The target is 7,8-dihydroneopterin aldolase from Bacteroidales.

Target sequence: MAMTTKIEVNGLRMQGYHGVFAQETRVGNLFSYDVEVIVPWLDAAGSDDISLTVSYADIVDVVREVNAEPSRLLEHLALRLRQALLGRFGEIEGGRVRVAKLTPPVAGSEMDSAAVVIEW

Starting minibinder sequence: MSAEEIEKEVEEFIEELFSSKSIPEDNEELRIYARNARPQARYFLARLEDPDISEAEREEILKKIRELFEFFREEIEKYLNR

Modelled complex:
Amino acid sequence: MAMTTKIEVNGLRMQGYHGVFAQETRVGNLFSYDVEVIVPWLDAAGSDDISLTVSYADIVDVVREVNAEPSRLLEHLALRLRQALLGRFGEIEGGRVRVAKLTPPVAGSEMDSAAVVIEW
Amino acid sequence: MSAEEIEKEVEEFIEELFSSKSIPEDNEELRIYARNARPQARYFLARLEDPDISEAEREEILKKIRELFEFFREEIEKYLNR
């Protein structure tokens, strides 16, 4: 049975301008990103060779790049993130992204977050 | 504006944003804004406390804090002018 590696970045917070309300596009919201990528076993774990693995730091860079360009829909943001990960790392065999808008400005409701999850 | 003057202005903005006295109980829109903005403000303040923050990022964060405050002040002014 071939081993695989799961690399996770959880709870990555950053401010962004995703959304459609005037408040959101002008002042933004705080977002939380969870990213999980599945790659085949790379000899990096056995050899301590950083060139043989997907770095969590590179994942953070991808999230920052995606977050910097506003999306109107969380679903679109999540899709853009998935596509950016796949484009950056050819060895990804599967994964999951969760994009969450924290404390969204929804009248009549109080919630910790609204989120979209994409798995592949 | 000097770095010290900017930081004092930011601290005054944050105190006003988090003060219960600044948010009328009968203004749902301002309460919703404050609930949304407080986590952003805390996030920005934490970034400013990072000893390795670049001057460029620091200036960007201060600008974002000012936008939060300007929006808040505009909403208060609308409320007072009803």

All structures here are models, and each binding outcome is a prediction drawn from the modeled interface rather than a measurement.

## Mutant 1

E28Y+R35L+P39E+K64Y is expected to hurt binding severely compared with the starting design. In that design, binder E28 and R35, on the second helix, hydrogen bond to the backbone of target loop residues G108 and S109, and P39 rests on target T103. Binder K64, on the third helix, hydrogen bonds to target Q15 and lies against Y17. The mutant cannot be placed reliably on the target, so its new contacts are unknown, though losing several polar anchors is a plausible cause.

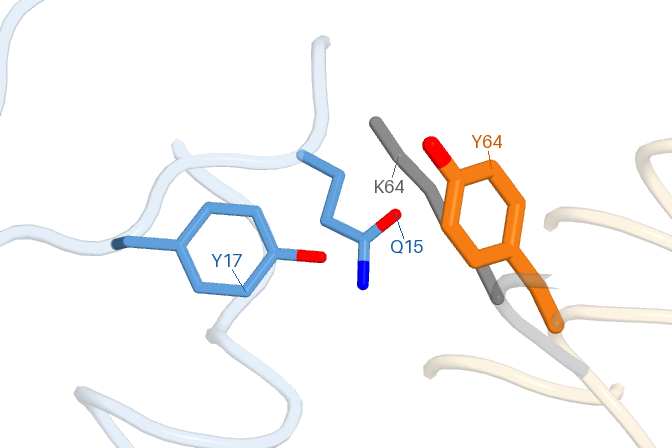
Binder K64Y beside target Q15 and Y17, with the old side chain gray, the new one orange and target residues blue. Dashes in these pictures mark polar contacts in a single prediction; the discussion ignores those that don't recur across predictions.

## Mutant 2

R35K+Q40Y is expected to hurt greatly, and the model finds no dependable binding arrangement. The original binder Q40 hydrogen bonds to the backbone of target G28 and fits against N29 and L30. Lysine preserves the charge at position 35, whereas tyrosine puts a bulky ring in place of a slim amide. Crowding at 40 is a reasonable guess, but neither substitution is tested alone.

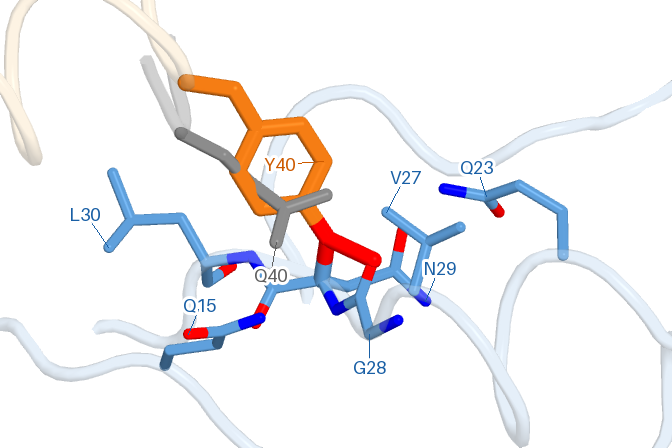
Binder Q40Y near target Q15, V27, G28, N29 and L30.

## Mutant 3

With R35S+F71E, a large loss of binding is predicted. Binder F71, on the third helix, covers Q23, R26 and V27 of a target helix. Glutamate offers a charge where that ring supplied a broad nonpolar surface, and serine at 35 is probably too short to reach the target loop. Either could matter, and the mutant's position is too uncertain to tell.

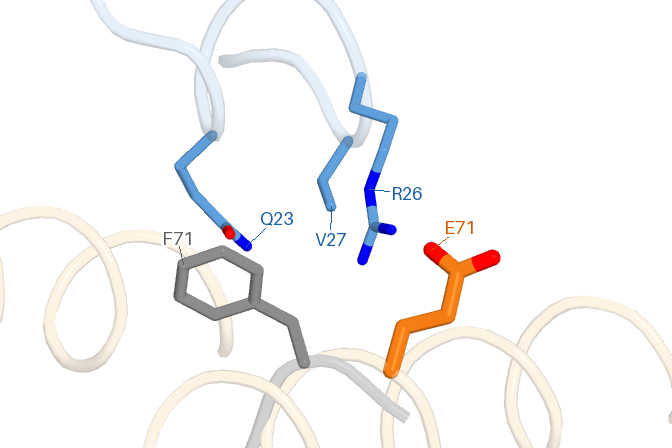
Binder F71E next to target Q23, R26 and V27.

## Mutant 4

R35K+P39G+Q40L+F44I is also expected to hurt badly, leaving no trustworthy model of the complex. All four substitutions fall on the contact face of the binder's second helix. Glycine removes the side chain that met target T103, leucine cannot hydrogen bond to target G28, and isoleucine replaces the ring lying on target Q15. Their combined cost may exceed what the interface can absorb.

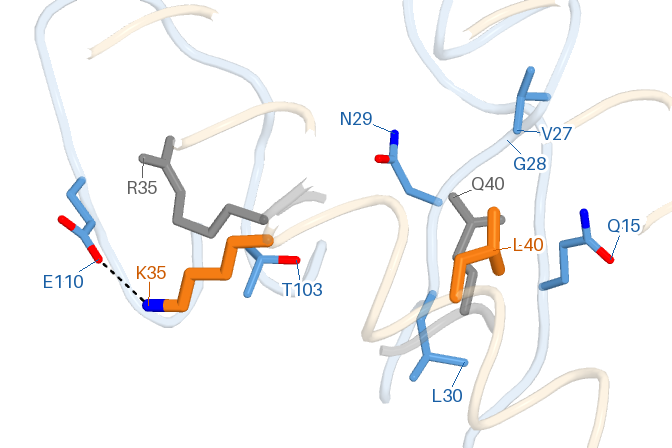
Binder Q40L and R35K with target Q15, G28, N29, L30, T103 and E110.

## Mutant 5

For E28F+R35H+Y43D, the prediction is much weaker binding. Binder Y43 spans target strand residues R13, M14, Q15 and L30, and hydrogen bonds to the backbone of R13. Aspartate is too small to cover that surface, and the other substitutions replace both side chains bonded to the backbone of the target's G108–S109 loop segment. No reliable placement emerges to show which loss dominates.

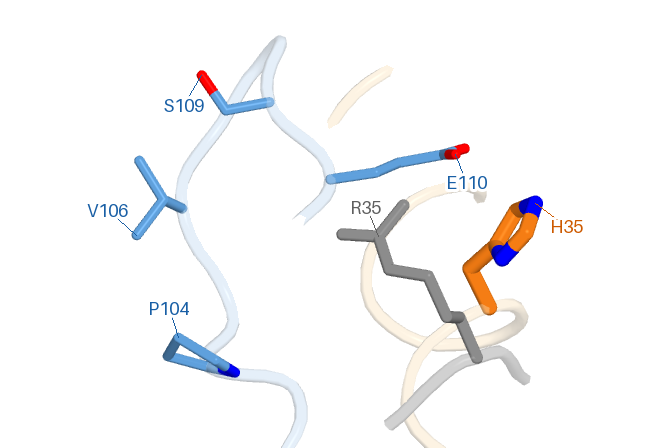
Binder R35H beside target P104, V106, S109 and E110.

## Mutant 6

N36A+F44T is expected to hurt substantially. Binder N36 hydrogen bonds to target Q23, N29 and the backbone of T103, linking a helix, a strand and a loop. Alanine's side chain can make none of these bonds, and threonine offers target Q15 less surface than F44 does. The model cannot settle on a complex, possibly because this central link is missing.

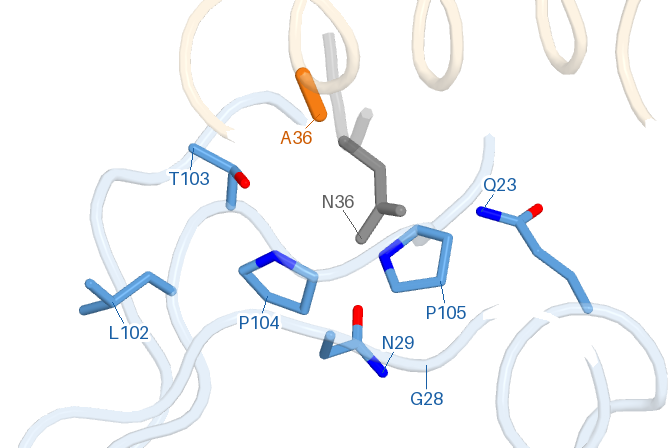
Binder N36A, overlaid on the earlier design's pose, among target Q23, N29, T103 and P105.

## Mutant 7

Y33A+L68F should hurt binding heavily, according to the prediction. Binder Y33 leans on target Q23, and binder L68 on V27 of the same target helix. One substitution strips away a ring while the other adds one, which could leave a gap in one place and crowding in another. That remains an inference, since the mutant's orientation is unresolved.

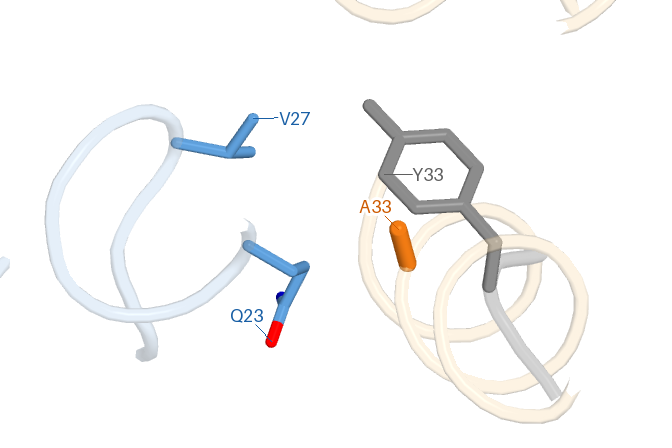
Binder Y33A near target Q23 and V27.

## Mutant 8

E25D+Y33F is expected to help, and this mutant replaces the starting design as the running best. Binder position 25 lies in a loop and makes no lasting target contact with either side chain. F33 keeps tyrosine's contact with target Q23, so the hydroxyl appears dispensable, and binder N36 gains contact with target P105. The ring may seat better without its hydroxyl, but the two substitutions cannot be credited separately.

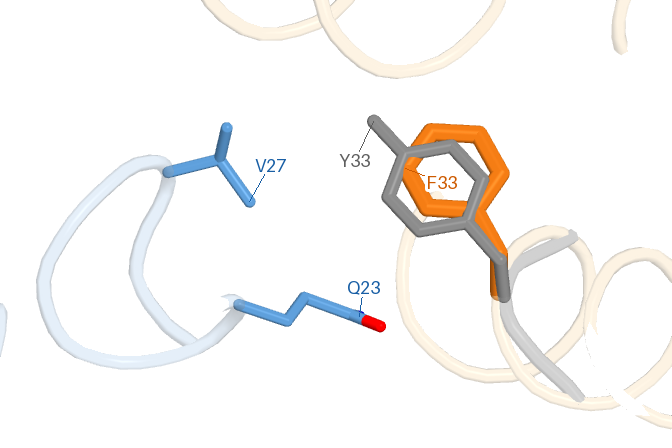
Binder Y33F near target Q23 and V27.

## Mutant 9

Added to the running best, E28D+Q40L+R66E is expected to hurt. The shorter binder D28 loses the hydrogen bond to the backbone of target G108. L40 gives up the bond to target G28, though it keeps contact with N29 and L30 and adds Q15 and V27. Binder Y43 no longer rests against target R13, and position 66 has no stable target contact before or after. The added nonpolar contact seems insufficient to offset the combined losses.

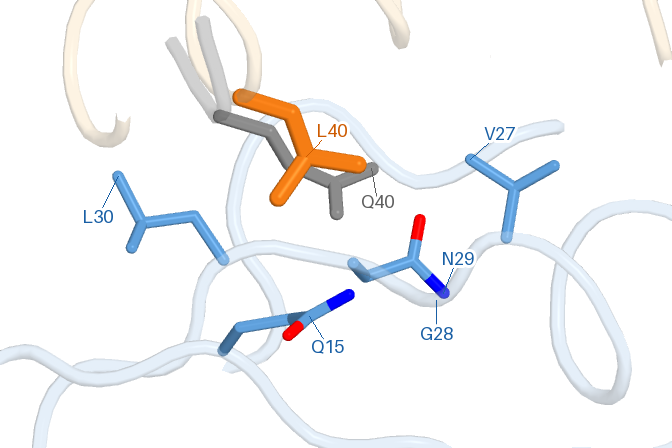
Binder Q40L among target Q15, V27, G28, N29 and L30.

## Mutant 10

I32L+P39L+K64W is expected to help, and all three substitutions join the running best. Binder L32 stays on target P105 while trading A107 for E110. L39 extends beyond target T103 to L30 and L102, a hydrophobic patch well suited to leucine. W64 gives up lysine's contacts with target Q15 and hydrogen bonds to the backbone of V27.

Elsewhere, binder R31 forms a salt bridge with target E110, F33 reaches target V27, and R35 meets target T103. Binder N36 loses its bond to target Q23, and Q40 its contact with target L30. Fuller hydrophobic coverage plausibly explains the gain, although no single substitution is isolated.

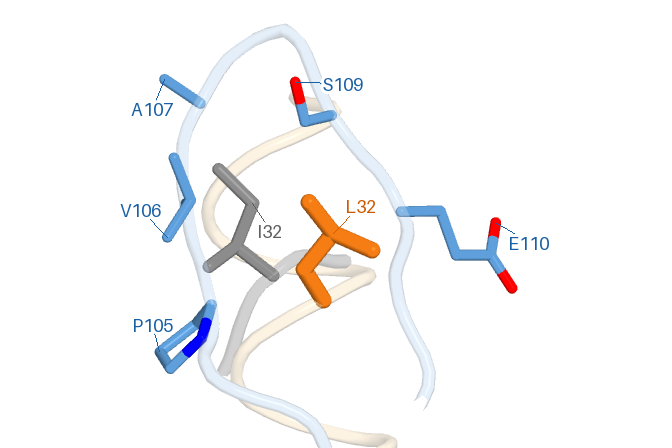
Binder I32L beside target P105, A107 and E110.

## Mutant 11

F44E+E67L+L68I is expected to hurt sharply, with no credible placement on the target. In the running best, binder F44 lies on target Q15, E67 forms a salt bridge with target R26, and L68 only grazes target V27. The mutant makes a nonpolar contact residue charged and a charged one nonpolar, so positions 44 and 67 are likelier causes than the modest change at 68.

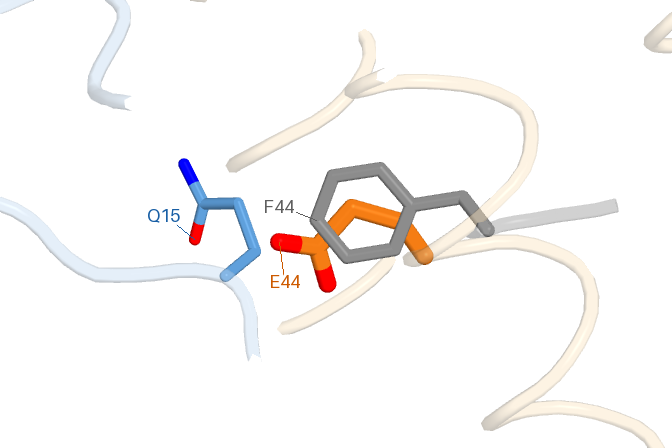
Binder F44E, overlaid on the earlier design's pose, next to target Q15.

## Mutant 12

L32R+R35Y+Q40F+Y43H brings a steep predicted drop in binding. Binder R35 now forms salt bridges with target E110 and D112, which tyrosine cannot do, and Q40 hydrogen bonds to target Q15 and G28, which phenylalanine cannot do. Arginine also puts a charge where L32 meets target P105, and histidine shrinks the ring covering the target strands. The complex is too poorly defined to apportion blame.

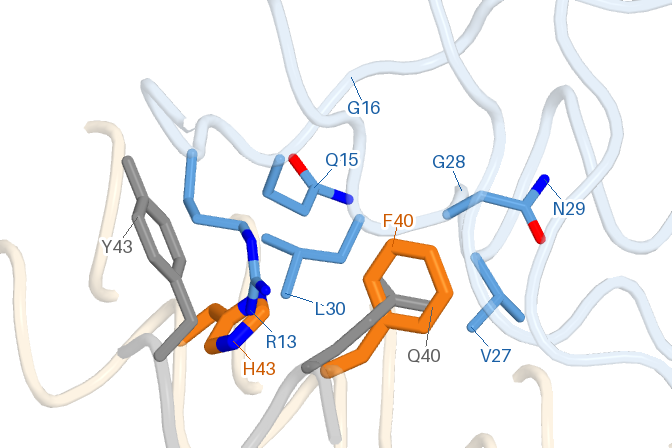
Binder Q40F and Y43H, overlaid on the earlier design's pose, with target R13, Q15, G28, N29 and L30.

## Mutant 13

R35K+D50S+L68A+R82Q is expected to help and is carried forward as the running best. Binder K35 keeps the contact with target T103 and the salt bridge to E110, but loses the bridge to D112. A68, like leucine, only brushes target V27, and binder loop positions 50 and 82 make no persistent target contact. These contacts do not explain the gain. They do show that lysine can serve at 35, which suggests that the losses in mutants 2 and 4 depend on the accompanying substitutions or the earlier background.

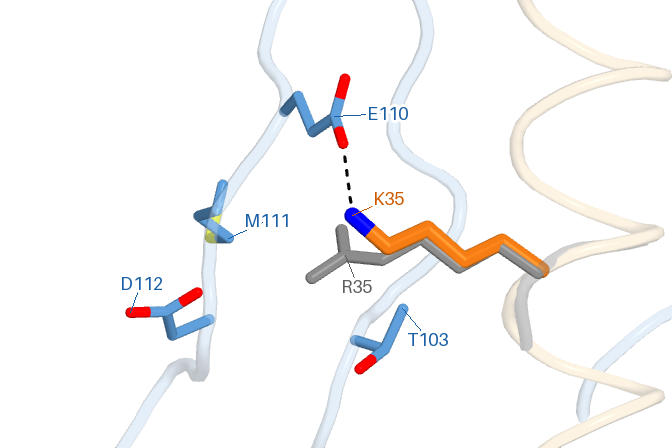
Binder R35K near target T103, E110 and D112.

## Mutant 14

L32H+L39Y+E67Q+A68P is expected to hurt a great deal, and its binding mode is uncertain. Rings with polar groups replace the binder leucines that sit against target P105 and against target L30 and L102. Glutamine at 67 lacks the charge to pair with target R26, and proline at 68 may distort the binder's third helix. Any of these could contribute.

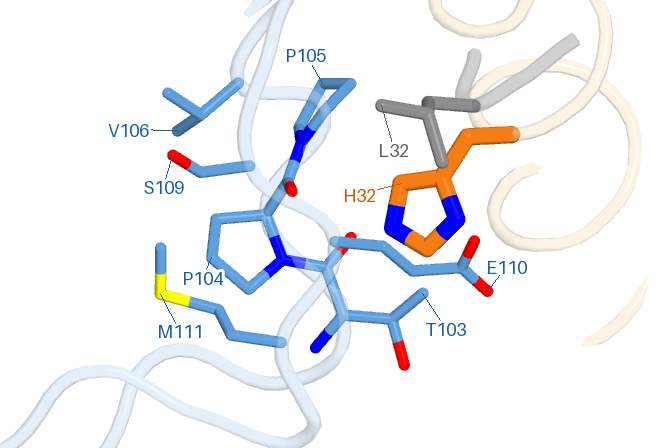
Binder L32H, overlaid on the earlier design's pose, beside target T103, P105 and E110.

## Mutant 15

With R31E+F33L+N36L+Q40K, predicted binding falls far below that of the running best. Binder N36 hydrogen bonds to target N29 and T103, and Q40 to target Q15 and G28, and the mutant replaces both amides. It also removes the F33 ring from target Q23 and V27, while R31 has no steady contact to lose at this stage. Disrupting the central hydrogen bonds is a plausible cause, but no dependable structure confirms it.

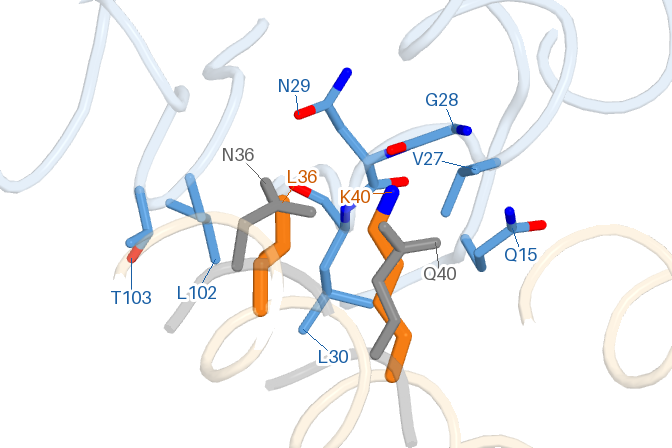
Binder Q40K and N36L, overlaid on the earlier design's pose, with target Q15, G28, N29 and T103.

## Mutant 16

Q40L+F69K is expected to make little difference, so the running best is retained. Binder L40 loses the hydrogen bonds to target Q15 and G28 but lies against Q15, N29 and L30. Position 69 has no consistent target contact either way. Binder N36 picks up a bond to the backbone of target G28, shifts its T103 bond from backbone to side chain, and leaves P105, while binder L32 loses target E110. This rearrangement may compensate, and it suggests that Q40L need not be the main cause of the loss in mutant 9.

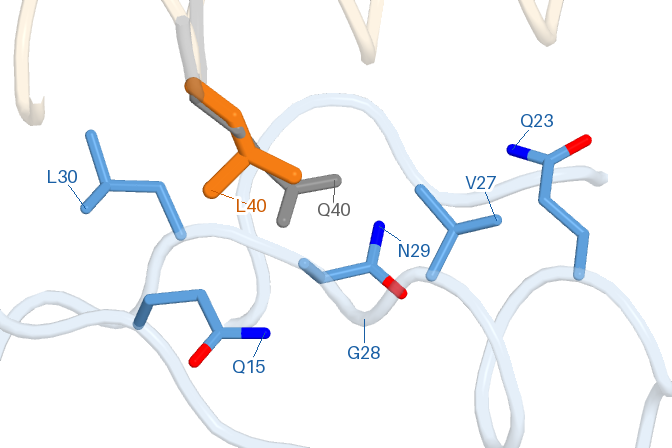
Binder Q40L among target Q15, Q23, G28, N29 and L30.

## Mutant 17

F44N+E67T is expected to hurt, and neither substitution is kept. Binder N44 makes only glancing contact with target Q15, and T67 still touches target R26 but forms no salt bridge. Binder W64 gains contact with target Q15 as Q40 loses its close fit there. Reduced coverage and the lost charge pair probably both contribute, echoing mutant 11, which alters the same two positions.

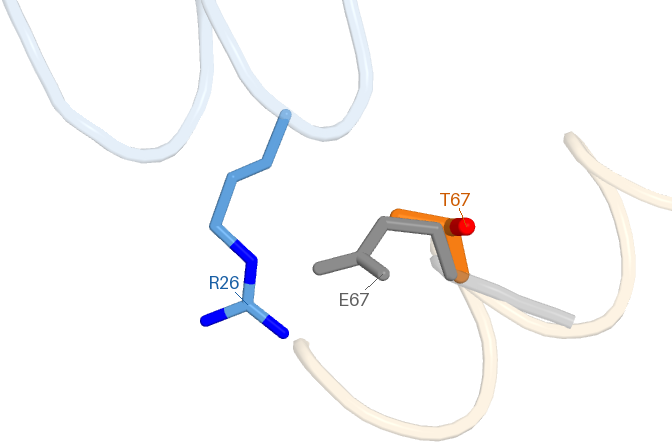
Binder E67T beside target R26.

## The best design and what the target favors

The overall best is mutant 13, which carries E25D+I32L+Y33F+R35K+P39L+D50S+K64W+L68A+R82Q. It is predicted to bind far better than the starting design, with a confidently modeled interface.

Final sequence: MSAEEIEKEVEEFIEELFSSKSIPDDNEELRLFAKNARLQARYFLARLESPDISEAEREEILKWIREAFEFFREEIEKYLNQ

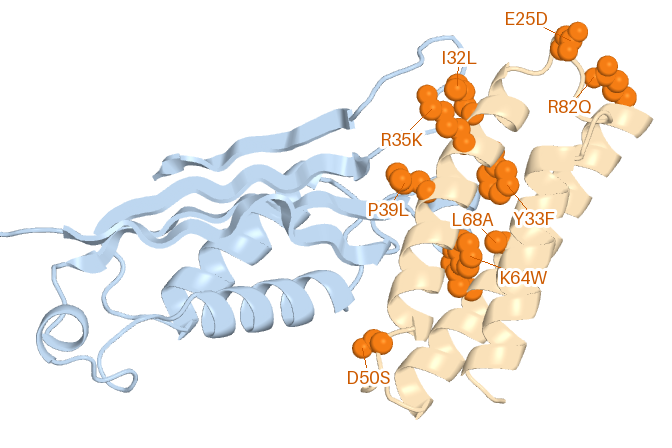
The final complex, with the target pale blue, the binder pale orange and side chains that differ from the start as orange spheres.

On the binder's second helix, the predictions favor hydrophobic side chains around a polar center. Leucine at 32 suits target P105, and leucine at 39 suits target L30 and L102. Aromatic rings at 33, 43 and 44 cover target Q23 and V27, the R13–Q15 strand, and Q15, respectively. Binder N36 supplies hydrogen bonds to target N29 and T103, and Q40 to target Q15 and G28, although leucine at 40 can be tolerated. Binder E28 reaches the backbone of target G108, and a positive charge at 35 pairs with target E110.

On the third helix, they favor binder W64 and F71 against the target helix bearing V27, with acidic side chains at 67 and 74 facing target R26. Alanine suffices at 68.

The predictions disfavor mutants that remove the rings at 33, 43, 44 or 71, replace N36, shorten E28, neutralize 35 or 67, or put a ring or a charge at 40. Because every mutant combines substitutions, these preferences are inferred from groups of changes rather than established for single positions.